# Shaping a minibinder against a YlbF family regulator

Our target was a YlbF family regulator from Eubacteriales, or possibly one domain of it. Its site combined a largely hydrophobic helical surface, a polar patch containing an arginine, and loops rich in leucine and proline.

Target sequence: MSYIDKARELGEALKQTPEVQAILAAEAAIKADPEANEAFIQYQEKESQIVTTQMISKVIPEKDALALIDLKVRLMNKHSLIRTYFQAQQSFERVMAMVNLTITTTIHGMPSADQLPLPDEIKNMAQKVLESIGGGKQSKTLEIPKDMKLPPGLKLPPGLKIPGLSE

The starting minibinder, 67 residues long: SVKDMSKTSKKIIIDILHFIMKDIIEERFGKDLADYFGKDNLLDFAEENREIFGDKAVELVRELLEN

Folding the sequences together gives this model.
């Protein structure tokens, strides 16, 4: 069986996921609602403008990234259809991240989490990701087990960038 | 050590760390903020939380991202 046949099989499997079905349904619902569709087009135009600026200047100014986040948040709060779309998009992006990681580790081999100089809690999470890939299981969200402890004082990075999705 | 890792192995580790840290951000701070947590945020996140991750982990992230 050729790799093209396998890619087609992957595509058919992805079509059956609730994540893909949710994003297609959310897109259709936005298009059917003139007010939501107009608002969504405004968001897409702003995002495209930022991507174009990044391609020219190689940098996304922090104020432009923050403005896009603010617009996204306002639209999600005002339009439930747009909120549904962004939630579905995130779920789909996580599915594709797992697919890409699975392909890459199959081609190049699995790194060992034991070799990483990481806290035990993070090593255990890395091990579970690697086991999920190697075992053929796929998860929409990494479930954090109760024996794995999230540090209570976690801080966001200063100036968290919220870029246009340039790739 | 990171110096002995192939370029491909480094990319795999970066992708795993990004996946894990994005999950942590989502669980603690919500999906909306996690949507915008990219690979370019890994070092800043590790640095801000150095007392939690430890010096070795922060330097691992730095070495992985500096080609």

All structures and binding effects were computed with a model rather than measured. Each design was made from the best one so far, the working design, and every substitution was in the binder.

## I12Q and I13Y

If I12Q and I13Y were introduced together, the prediction was that binding would stay about the same. In helix 1, I12 had rested against target L101, T104, T105 and P111, and I13 against P111 and L116. Neither replacement could be placed reliably, leaving the tolerance unexplained. We kept the starting design.

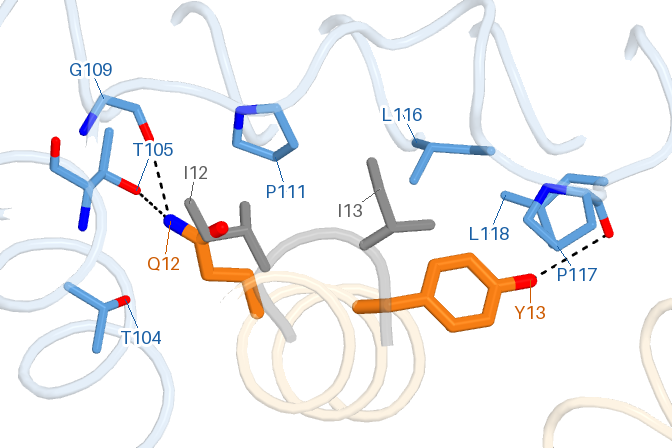
I12Q and I13Y near target T104, T105, P111 and L116, with old side chains gray, new ones orange and target residues blue. Here and below, any dashes link polar atoms that lie close in one sampled model; the text follows the consensus of the predictions, so the two can differ.

## Y36T

Next to the working design, the Y36T variant was predicted to bind about equally well. The helix 2 tyrosine had touched target I162 and P163, whereas threonine touched K161 and I162. A smaller residue apparently sufficed against this loop, but Y36 stayed.

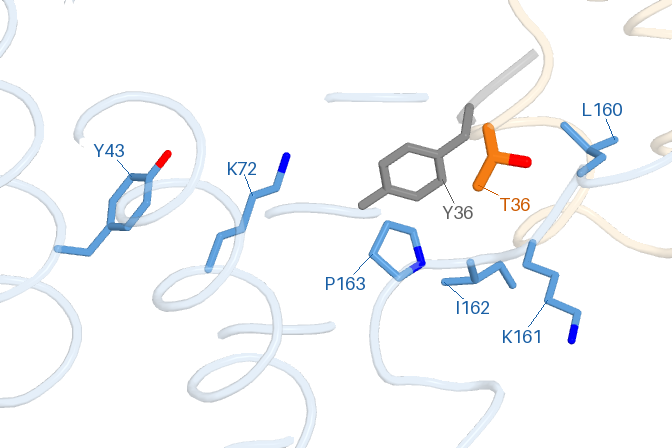
Y36T beside target K161, I162 and P163.

## D23N

Here D23N kept modelled binding roughly steady. In helix 1, aspartate had formed a salt bridge with target R94 and touched L142; neutral asparagine met I144 instead. That bridge seemed dispensable, perhaps because binder E26 also paired with the arginine. We retained D23.

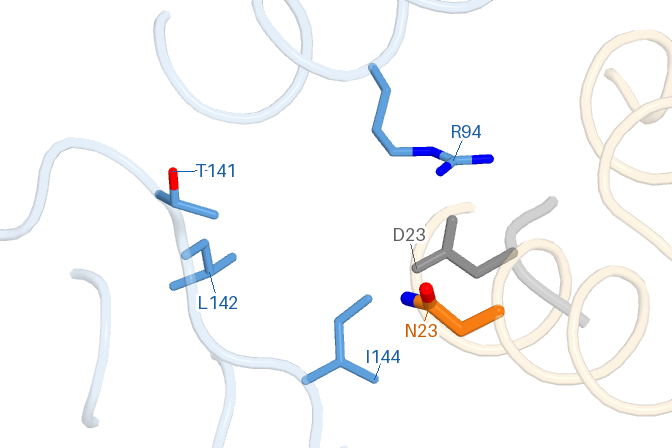
D23N with target R94, L142 and I144.

## I25L

Predicted affinity after I25L was essentially unchanged. This helix 1 isoleucine had only grazed target L156, so there may have been little to lose. The leucine's placement was uncertain, and it was not adopted.

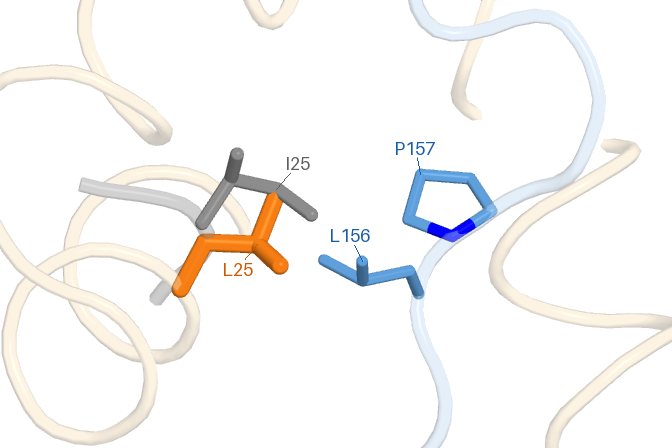
I25L near target L156 and P157.

## L60F

With L60F in the binder, binding was expected to improve. Leucine in helix 4 had reached only target P117, while phenylalanine covered L116, P117 and L118. The broad ring probably buried more of this nonpolar loop. Although binder E26 lost its salt bridge to target R94, this became the working design.

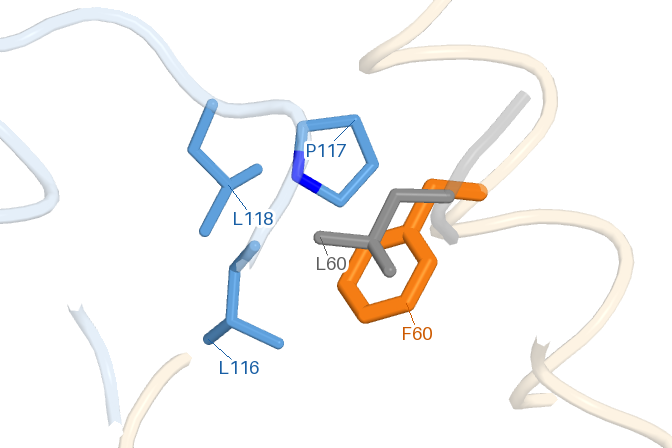
L60F against target L116, P117 and L118.

## I16V

Compared with that design, the I16V variant bound about as well in the model. In helix 1, valine kept target A126 and L130 and exchanged L101 for V129, plausibly an even hydrophobic trade. Contacts also shifted elsewhere, and we stayed with I16.

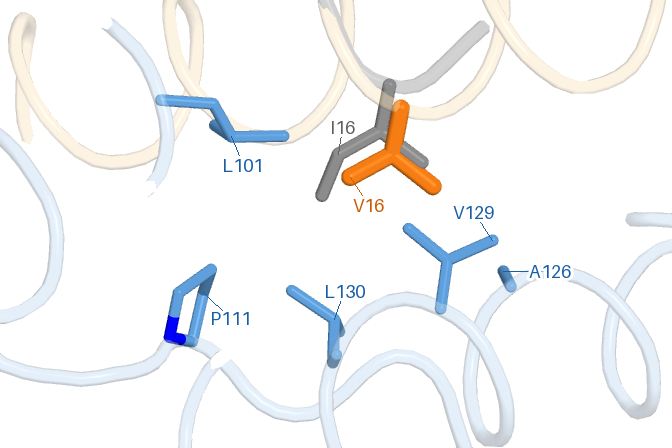
I16V among target L101, A126, V129 and L130.

## K56Y

K56Y lowered predicted binding. Lysine and tyrosine alike only brushed target P117 from helix 4, so the direct contact explained little. Nearby, however, binder A57 lost its backbone hydrogen bond to target P117 and its packing against L118, and binder F53 lost target P119. The tyrosine may have unsettled its neighbors, and it was dropped.

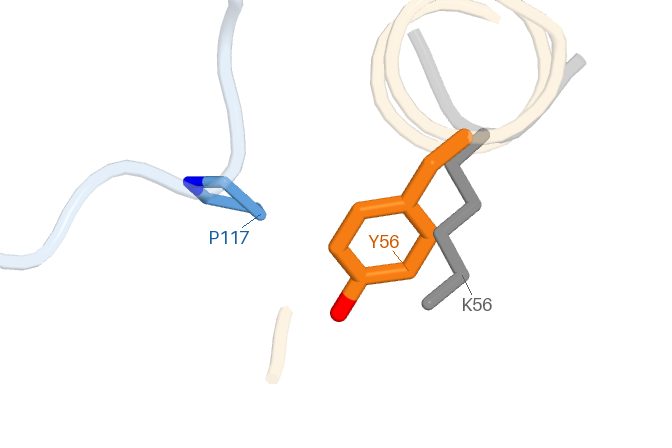
K56Y beside target P117.

## T8N and A57L

Computed affinity after T8N and A57L was sharply reduced. T8, in helix 1, had touched target H108; A57, in helix 4, had lain against target L118 and shared a backbone hydrogen bond with P117. Neither new residue had a dependable position. Leucine might have crowded that close backbone approach, but the two effects could not be separated. Both were discarded.

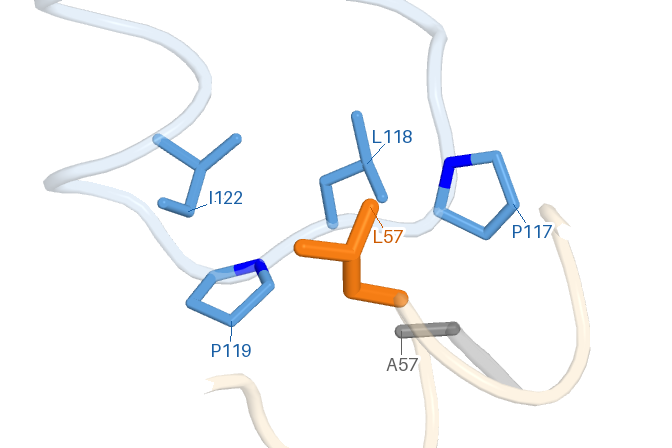
A57L, with the variant overlaid on the earlier design's pose, near target P117, L118, P119 and I122.

## Y36I

If Y36I was introduced, binding was predicted to remain much the same. Isoleucine kept target I162 and traded P163 for L160. As with threonine, the loop seemed to accept a residue without a ring. The working design stood.

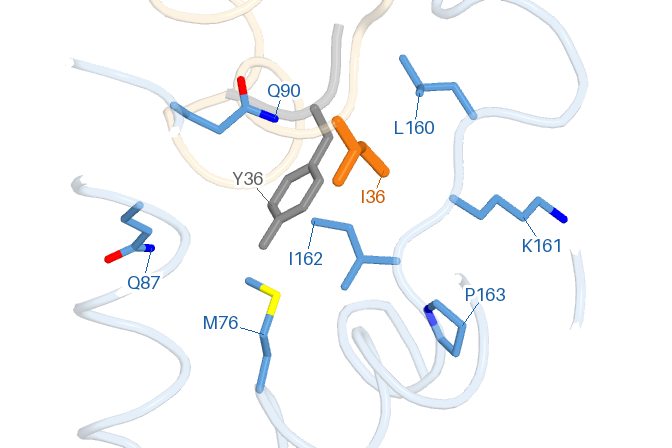
Y36I with target L160, I162 and P163.

## F45Y

Set beside the working design, the F45Y variant had similar predicted binding. Phenylalanine in helix 3 had leaned on target P157, while the more polar tyrosine made no lasting target contact. Gains elsewhere, including binder M21 against target I122, may have compensated. We kept F45.

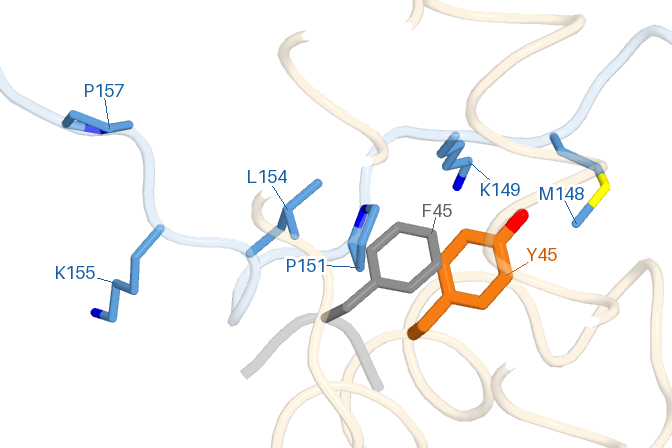
F45Y near target L154, K155 and P157.

## I13A

Here I13A weakened modelled binding. Isoleucine had packed against target P111 and L116, and a lone methyl group was probably too short to do the same, though the alanine could not be positioned with confidence. It was not carried forward.

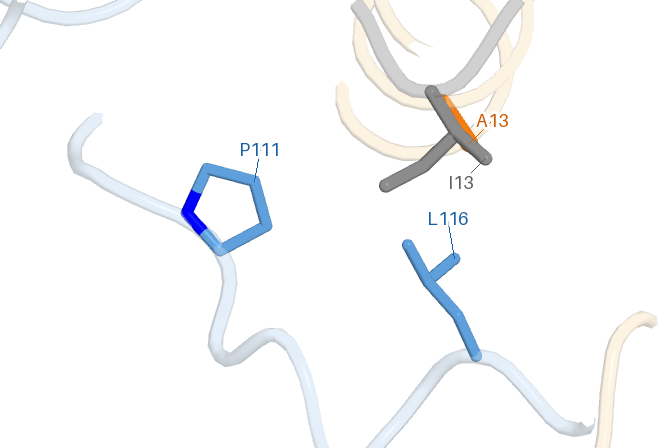
I13A beside target P111 and L116.

## I20V

Predicted affinity after I20V improved. In helix 1, valine preserved the contacts with target M125 and A126 and added I122, while binder F19 gained target A97 and L101. A smaller side chain may have let the helix settle more comfortably. V20 joined F60 in the working design.

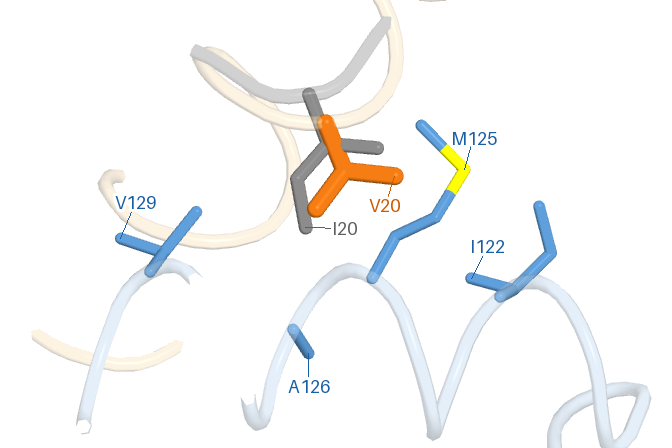
I20V among target I122, M125 and A126.

## Y36F and E48R

When Y36F and E48R went in together, binding was predicted to weaken. Without the hydroxyl, F36 kept target I162 and P163 but exchanged Q90 for M76. In helix 3, R48 kept target P158 and added K155, bringing two positive residues together. Binder E26 also lost its salt bridge to target R94. Any of these might have mattered, so neither substitution could be blamed alone, and neither was kept.

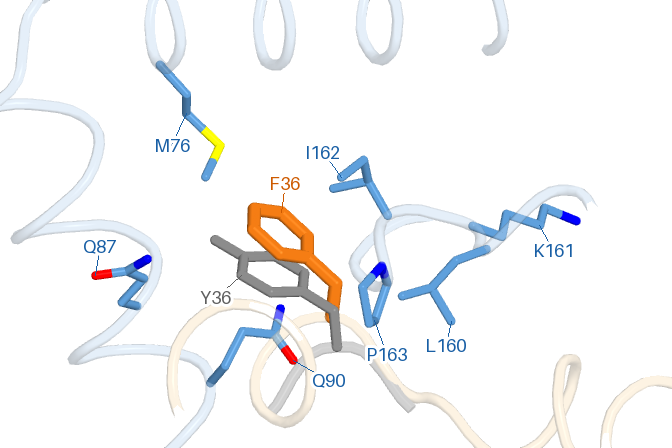
Y36F with target M76, Q90, I162 and P163.

## I13K and N41Q

Next to the working design, the variant with I13K and N41Q bound better in the model. K13 gave up target P111, kept L116, and both touched and hydrogen-bonded to Q115. In helix 3, N41 had only skimmed target P157 and L160, whereas the longer glutamine rested on P157.

Lysine offers a nonpolar stem and a polar tip, which plausibly suited a leucine beside a glutamine. A need for reach would also fit the earlier tyrosine and alanine designs. Still, the gain belonged to the pair, and both were carried forward.

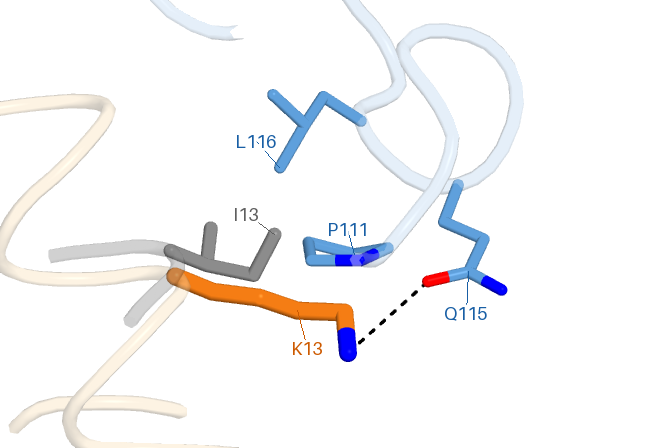
I13K near target P111, Q115 and L116.

## V20T

V20T raised predicted binding. Threonine has nearly valine's shape, with a hydroxyl replacing one methyl, and it met the same target residues, M125 and A126. The contacts therefore did not explain the gain. T20 entered the working design.

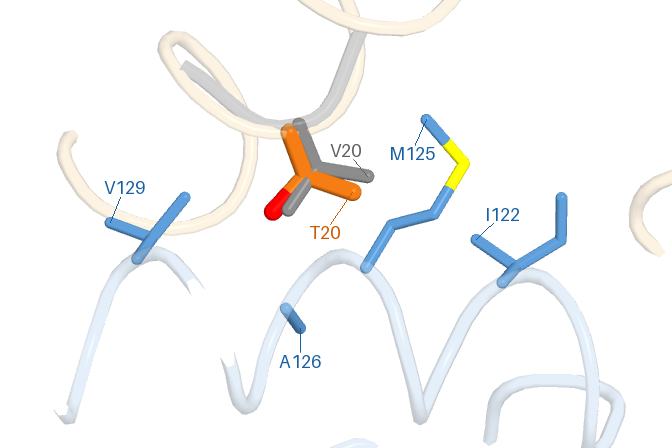
V20T beside target M125 and A126.

## D35S

Expected affinity after D35S was reduced. From helix 2, aspartate had packed against target Q90 and S91, hydrogen-bonded to S91 and formed a salt bridge with R94. Serine preserved only a backbone hydrogen bond to target Q90, probably because it lacked the charge and reach for the rest. We retained D35.

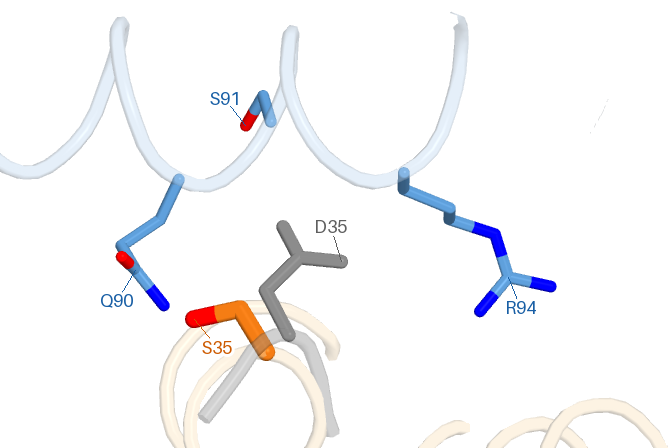
D35S with target Q90, S91 and R94.

## F19L

If F19L was introduced, computed binding stayed about level. The helix 1 phenylalanine had spanned target A97, M98, L101 and V129, while leucine held only M98 and V129. Binder I16 picked up target L101, perhaps offsetting the loss. F19 remained.

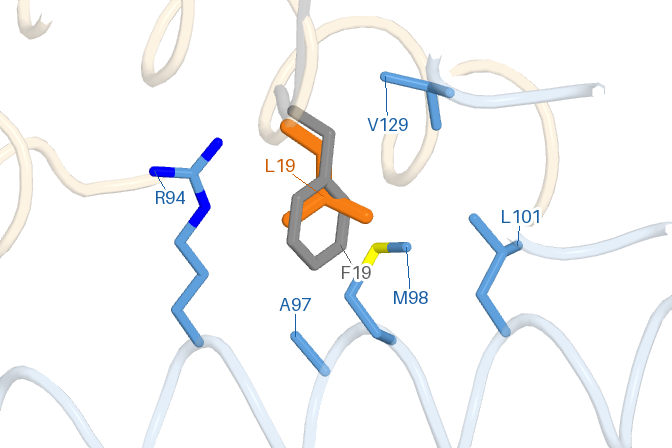
F19L among target A97, M98, L101 and V129.

## L60F, I13K, N41Q and I20T together

The best design overall carried these four substitutions, with position 20 passing through valine. It was predicted to bind far better than the start, and its interface was modelled with confidence.

Final sequence: SVKDMSKTSKKIKIDILHFTMKDIIEERFGKDLADYFGKDQLLDFAEENREIFGDKAVEFVRELLEN

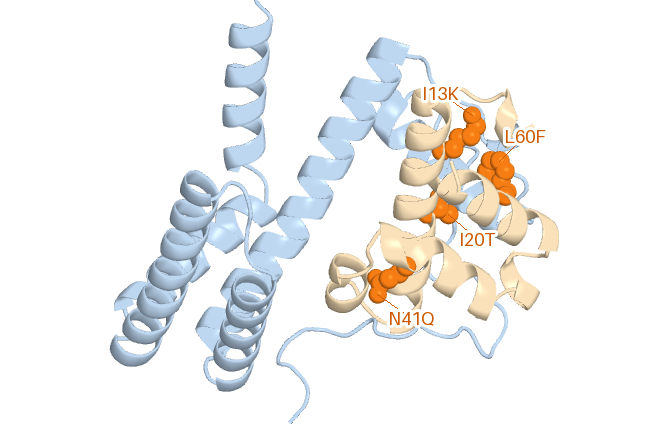
The whole final complex, with the target pale blue, the binder pale orange and side chains that differ from the start as orange spheres.

So what did this target want? The predictions favored a broad hydrophobic face. Binder I12, I16, F19 and I24 lay along the target's helices and adjoining loops, while binder F29, L33, F37 and F45 met the target loop between L154 and I162. They also favored an aromatic ring at binder position 60, against target L116 and P117, and a small branched residue at position 20, where threonine did best.

Among polar contacts, the predictions favored aspartate at binder position 35, facing target Q90, S91 and R94, and lysine at 13 together with glutamine at 41. Binder positions 16, 19, 23, 25, 36 and 45 tolerated the single substitutions tried.

The choices to avoid, on these predictions, were alanine at 13, serine at 35 and tyrosine at 56, along with the pair Y36F and E48R and, above all, the pair T8N and A57L. Keeping a small residue at binder position 57, where the backbone bonded to target P117, looked prudent, although no design tested that alone.